Editing a minibinder against Helicobacter TsaE

The surface this binder covers is a mostly helical patch of TsaE, a tRNA threonylcarbamoyladenosine biosynthesis protein from an unclassified Helicobacter. It mixes hydrophobic side chains with acidic and polar ones. All structures and effects described here come from computer prediction, not measurement, and real binding may differ.

Target sequence: MKKFCLKEDGLEALCAVMLTLESKIFLLVGDVGSGKSTLVQAFAKGFSARTSSPSFSFINEYEITKDNQTSKIYHYDLYFKDSPMHFLEIFECLQNEGFHFLEWGEAIESHLTDMGFKFAKIKIVEKEKDSRVYIIEEA

Starting binder, 90 residues: SKEERRRAILREQVELLKFIIVKYGRRMGADPKVAREMLSFLEDEPSLEELEKYIERQLKRTRKKADRRTYYVILFFARLIMELDEKRRQ

Predicted starting complex, target first:
Amino acid sequence: MKKFCLKEDGLEALCAVMLTLESKIFLLVGDVGSGKSTLVQAFAKGFSARTSSPSFSFINEYEITKDNQTSKIYHYDLYFKDSPMHFLEIFECLQNEGFHFLEWGEAIESHLTDMGFKFAKIKIVEKEKDSRVYIIEEA
Amino acid sequence: SKEERRRAILREQVELLKFIIVKYGRRMGADPKVAREMLSFLEDEPSLEELEKYIERQLKRTRKKADRRTYYVILFFARLIMELDEKRRQ
């Protein structure tokens, strides 16, 4: 477990730590407006990522290059996604190589564990104006 | 009865479950016999409880990660299908 208290302009350091983790799937845990999407944007910006055409409307995709190989960042918004078709699309997308950021994915956390996915939870708690506490736990 | 109703619900959605089994097994690189044996078991029109027990037994004998993941995905969808139908009928 690692803990960081950061302002938005300090997110590069957090993203650098995230790149050292074994996990490439990140569950973003926090209330509405806690900065989940902001973290994903900071991570994507560190790769100079380009938006690519998504396969599903609730999963944004960014194309990146790492070690001269093309890869992707997948950003999932799972709020109100509770149908079999939605979950089929989620689990299908999780098979793809790349980095996966799941907002509102708490409901599938135990299932990810059972299915053998390596993931980390990033809990975001607003502490003061313009600063947040980030808590990273690898599963 | 409630049990008979729940069995009928799973039966009604069996084609979706079969589709998921084949698609995910292939996608994950699972042993083809996982899909074959699961499809055969579903032809017996099991209850959710019977399907859960079957999968639990298979997991005890299964080490390959792709095969185990396939079983857990199947279990997830079987439970989801049941939960969604119960909510619609309340």

The binder's helix 1 lies along target Pro84, Leu88, Phe91, Glu92, Gln95 and Asn96. Its helix 4 shares the first three and also covers target Phe87, His111 and the stretch from Asp114 to Phe117. Each trial edits the current lead, meaning the best design so far, and is judged against it.

1. Q: What's the predicted effect of M28Q on binding? A: Negative. Binder Met28, on helix 1, rests against target Gln95, and with glutamine there the binder cannot be placed reliably. A polar amide may be a poor substitute for methionine's nonpolar surface. The starting design remains the current lead.

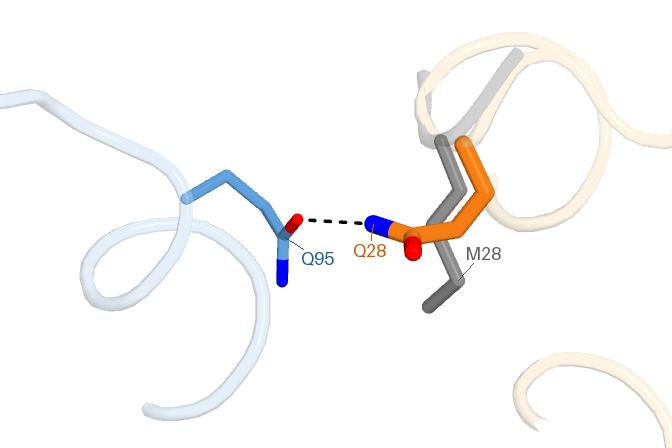
M28Q beside target Gln95, with the old side chain in gray, the new one in orange and the target in blue. Each close-up shows one of several predicted models, with close polar atoms joined by dashes; some don't hold up in repeat predictions, and the text doesn't count them.

2. Q: Is Y24E with Y72A harmful or helpful? A: Very harmful, by prediction. Binder Tyr24 on helix 1 meets target Phe91, while binder Tyr72 on helix 4 covers target Asp114 and Met115. Without these rings, no dependable complex emerges. Lost aromatic packing is a likely cause, though neither edit can be blamed alone.

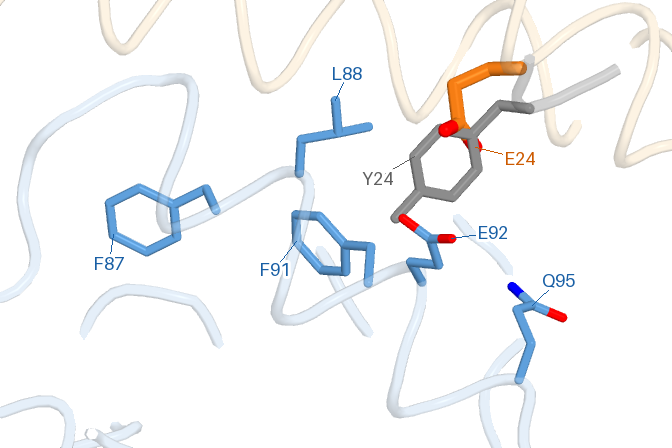
Y24E near target Leu88, Phe91 and Glu92.

3. Q: Does I9R with Y24F weaken binding? A: No, it is predicted to strengthen it. Binder Phe24 keeps tyrosine's contact with target Phe91 and adds target Leu88 and Glu92, and binder Arg27 gains a salt bridge to that glutamate. Position 9, also on helix 1, has no consistent target contact before or after. Dropping the hydroxyl may let the ring settle among hydrophobic neighbors, but the edits are not tested separately. Both enter the current lead.

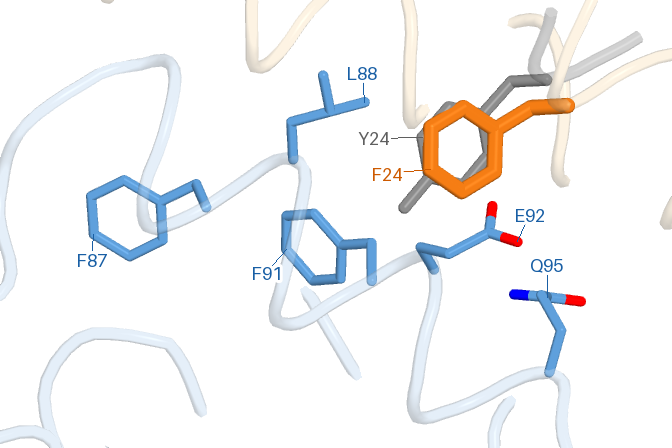
Y24F near target Leu88, Phe91 and Glu92.

4. Q: What's the expected effect of F19Y on binding? A: Neutral. Binder Phe19, on helix 1, leans on target Leu88, whereas tyrosine only grazes it. That contact seems to matter little, and Phe19 stays.

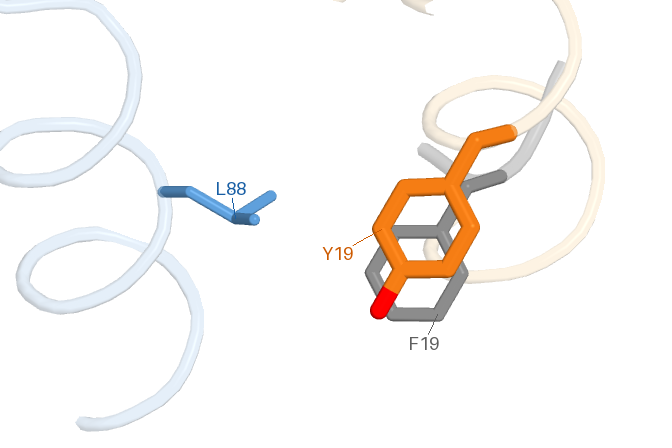
F19Y beside target Leu88.

5. Q: Is Q13M harmful or helpful? A: Helpful, the prediction suggests. Neither glutamine nor methionine at this helix 1 position holds a contact with the target, so the contacts don't explain the gain. Met13 joins the current lead.

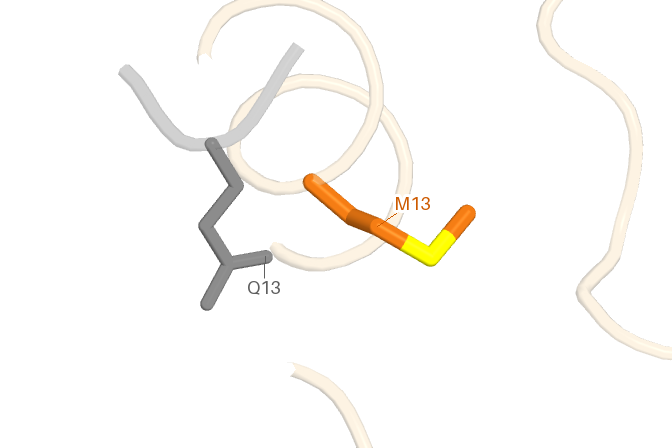
Q13M, with no target residue near enough to draw.

6. Q: Does I20L weaken binding? A: Yes, it is predicted to. Both isoleucine and leucine at this helix 1 position just brush target Leu88, leaving no clear reason for the decline. The current lead keeps Ile20.

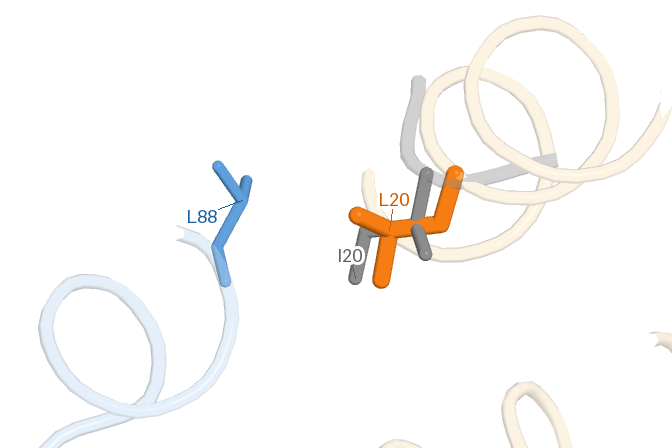
I20L beside target Leu88.

7. Q: What's the computed effect of K23L with Y72M on binding? A: Strongly negative. On helix 1, binder Leu23 keeps lysine's contact with target Leu88 but cannot form its salt bridge to target Glu92. Binder Met72 still lies against target Asp114 and Met115, and binder Arg27 gains a hydrogen bond to the target's Glu92 backbone. The lost charge pair, the lost ring or both may be responsible.

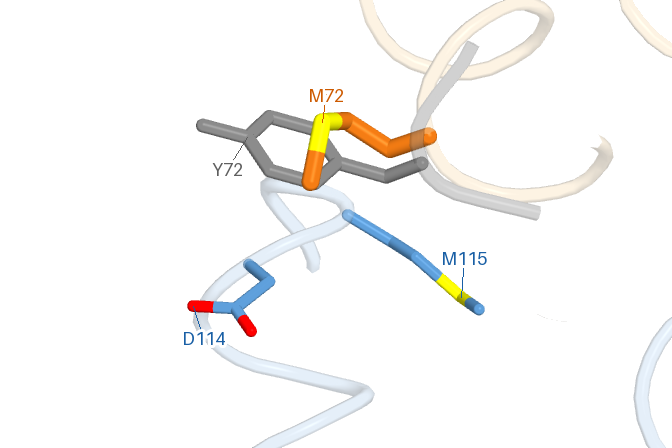
Y72M beside target Asp114 and Met115.

8. Q: Is Y72E harmful or helpful? A: Very harmful, as modelled. Binder Tyr72 sits against target Asp114 and Met115, while the glutamate variant has no trustworthy placement. Glutamate probably offers the methionine too little nonpolar surface and may repel the aspartate.

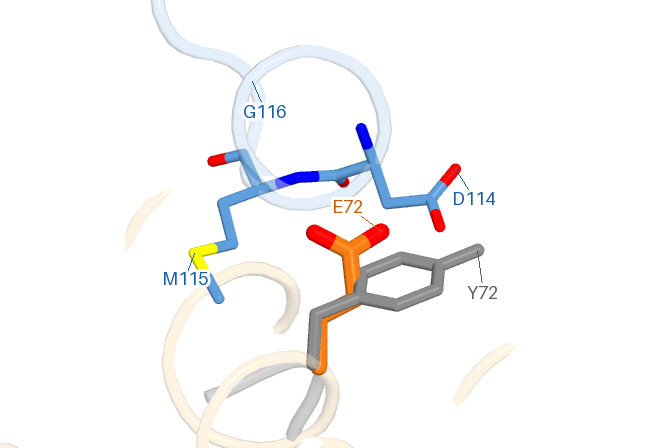
Y72E, overlaid on the current lead's pose, near target Asp114, Met115 and Gly116.

9. Q: Does R69Q with L80E weaken binding? A: Yes, predicted binding falls sharply. On helix 4, binder Arg69 hydrogen-bonds to the backbone of target Met115 and Gly116 and touches target Phe117, while binder Leu80 covers target Pro84 and Phe87. The variant's position is uncertain. Glutamine may be too short to reach that backbone, and glutamate would put charge on a hydrophobic spot, so either could contribute.

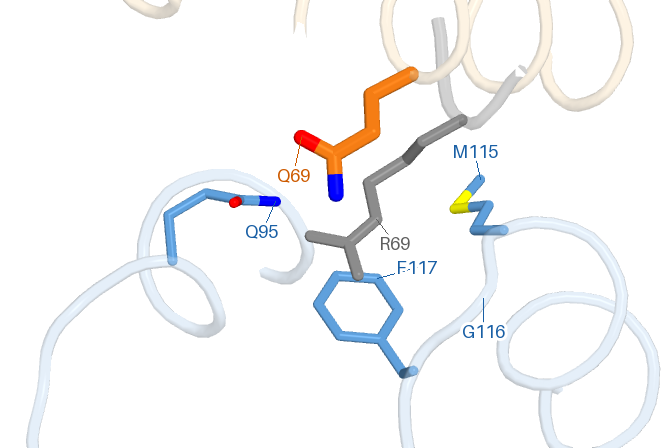
R69Q near target Gln95, Met115, Gly116 and Phe117.

10. Q: What's the predicted effect of Y72S with F76M? A: Strongly negative. Binder Phe76 nestles among target Phe87, Phe91, His111 and Met115, one turn along helix 4 from binder Tyr72. With both replaced, the prediction finds no convincing fit. Serine and methionine presumably cannot cover what the rings do, though their shares of the loss are unknown.

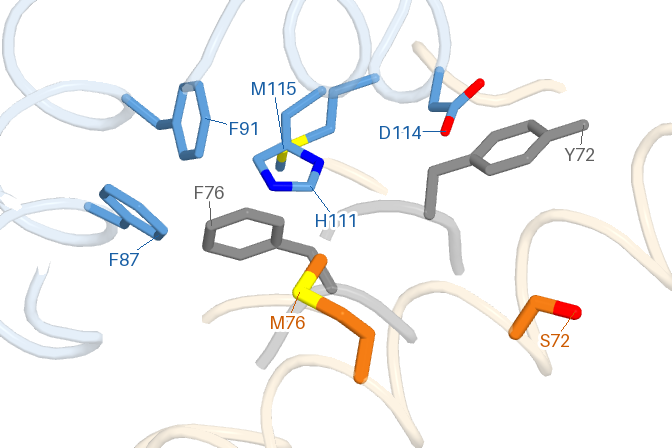
F76M and Y72S among target Phe87, Phe91, His111, Asp114 and Met115.

11. Q: Is combining V73R, F77V and L80K harmful or helpful? A: Very harmful, by prediction. In the current lead's helix 4, Val73 touches target Met115, Phe77 meets target Pro84, Phe87, Leu88 and Phe91, and Leu80 shares the first two. The variant's contacts cannot be read with confidence. Adding two charges while shrinking a ring likely spoils this hydrophobic face.

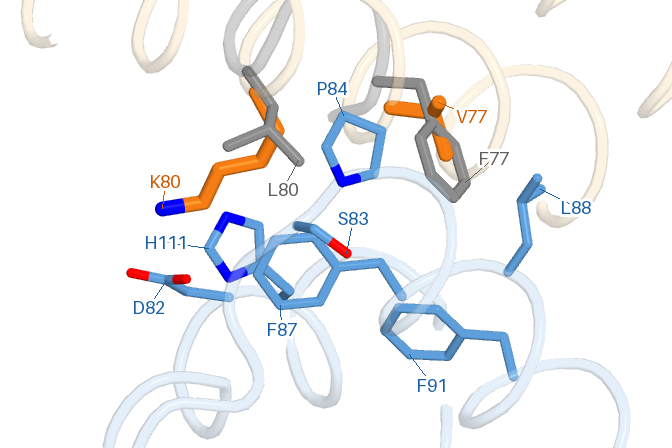
L80K and F77V near target Pro84, Phe87, Leu88 and Phe91.

12. Q: Does V73T weaken binding? A: Yes, greatly, in the prediction. Binder Val73 presses against target Met115, but threonine only skims it and target Phe91. Binder Tyr72 and Phe76 also lose their packing against that methionine. Threonine is shaped much like valine, so its hydroxyl is the likely problem in these nonpolar surroundings.

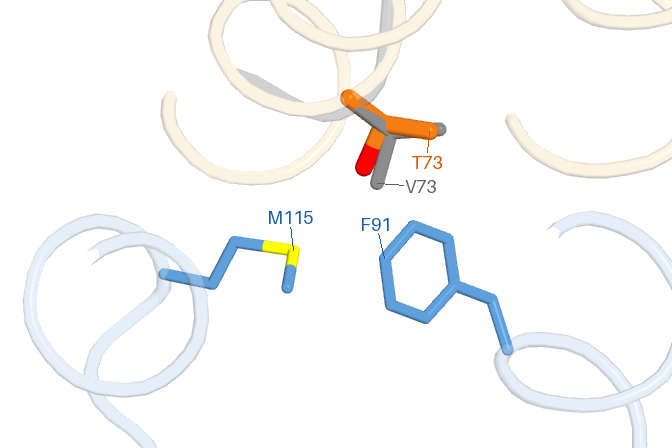
V73T beside target Phe91 and Met115.

13. Q: What's the expected effect of F77W on binding? A: Strongly negative. Binder Phe77 fits among target Pro84, Phe87, Leu88 and Phe91, and tryptophan leaves the binding arrangement in doubt. Its larger ring system may simply not fit.

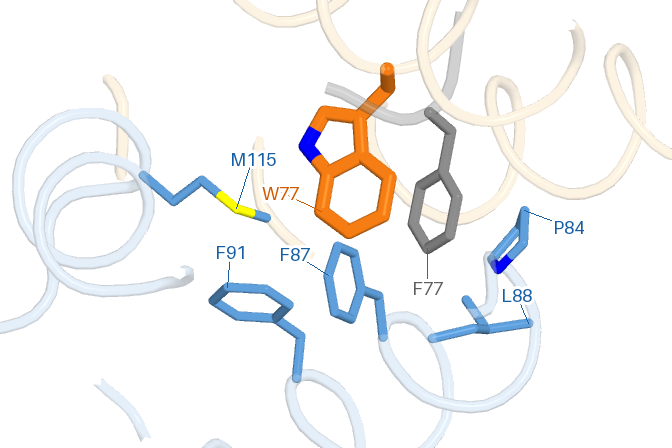
F77W among target Pro84, Phe87, Leu88 and Phe91.

14. Q: Is combining I20L, M28Y and S40R harmful or helpful? A: Very helpful, as modelled. Binder Tyr28 keeps methionine's contact with target Gln95 and adds a hydrogen bond to the backbone of target Phe91. Binder Leu20 now rests on target Leu88, which isoleucine only brushes, while position 40 on helix 2 has no regular target contact either way. Elsewhere, binder Arg27 gains a hydrogen bond to the target's Glu92 backbone, and binder Val73 reaches target Phe91. Tyrosine's mix of ring and hydroxyl is a plausible contributor, especially as I20L alone fares worse, but no variant isolates it. All three edits enter the current lead.

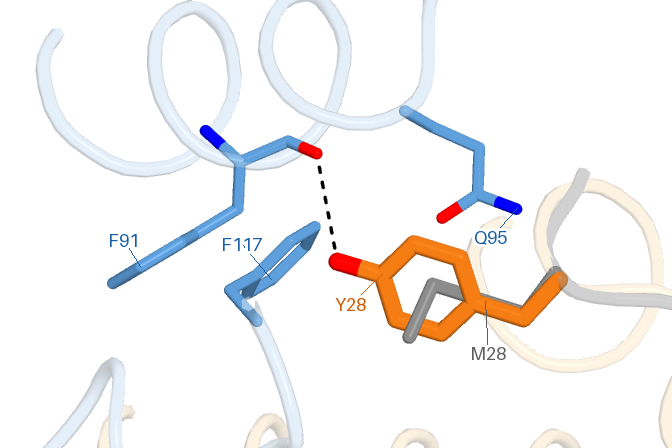
M28Y near target Phe91, Gln95 and Phe117.

15. Q: Does R69A with Y72S weaken binding? A: Yes, the predicted loss is large. Binder Arg69 now hydrogen-bonds to target Gln95 as well as the backbone of target Met115 and Gly116, and binder Tyr72 still covers target Asp114 and Met115. The variant has no reliable placement, perhaps because alanine and serine are too short to hold this edge.

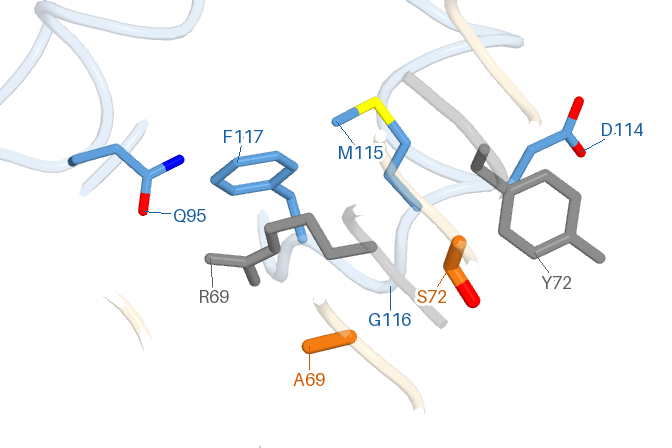
R69A and Y72S near target Gln95, Asp114, Met115 and Gly116.

16. Q: What's the computed effect of R69E, F76Y and L80I together? A: Strongly negative. No credible complex emerges, so the causes are guesses. Glutamate cannot donate arginine's hydrogen bonds to the target backbone, tyrosine brings a hydroxyl toward target Phe87 and Phe91, and isoleucine changes the shape facing target Pro84. Any of these could matter.

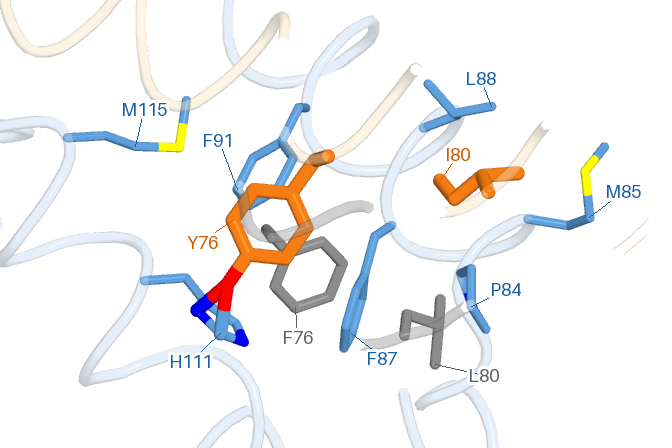
F76Y and L80I near target Pro84, Phe87, Phe91 and His111.

The best design overall comes from trial 14. It carries I9R, Q13M, I20L, Y24F, M28Y and S40R, has a confidently modelled interface, and is predicted to be far better than the start.

Final sequence: SKEERRRARLREMVELLKFLIVKFGRRYGADPKVAREMLRFLEDEPSLEELEKYIERQLKRTRKKADRRTYYVILFFARLIMELDEKRRQ

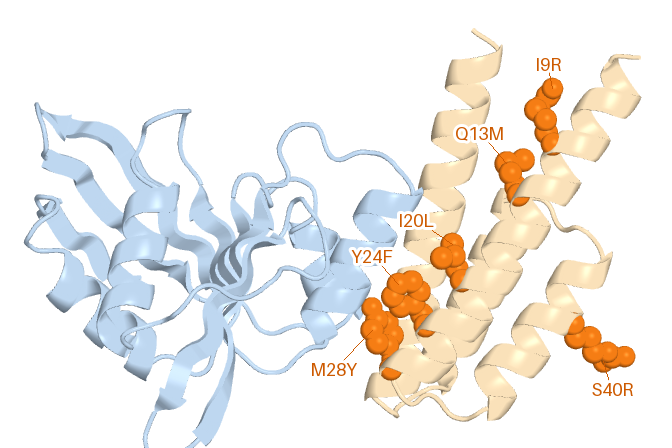
The final complex, with the target in pale blue, the binder in pale orange and side chains that differ from the start as orange spheres.

Against this target, the predictions favor a closely fitted hydrophobic face on binder helix 4, with Val73, Phe76, Phe77 and Leu80 covering target Pro84, Phe87, Leu88, Phe91 and Met115. At its edge, they favor binder Tyr72 over target Asp114 and Met115, and a long hydrogen-bond donor, binder Arg69, reaching the target backbone.

On binder helix 1, the favored combination has nonpolar Leu20 and Phe24 against target Leu88, positive Lys23 and Arg27 beside target Glu92, and Tyr28 bonding to the backbone of target Phe91. Many of these preferences rest on grouped edits. Single edits give the clearest predicted warnings: avoid a negative charge at binder position 72, a polar group at 73, a larger ring at 77 and glutamine at 28.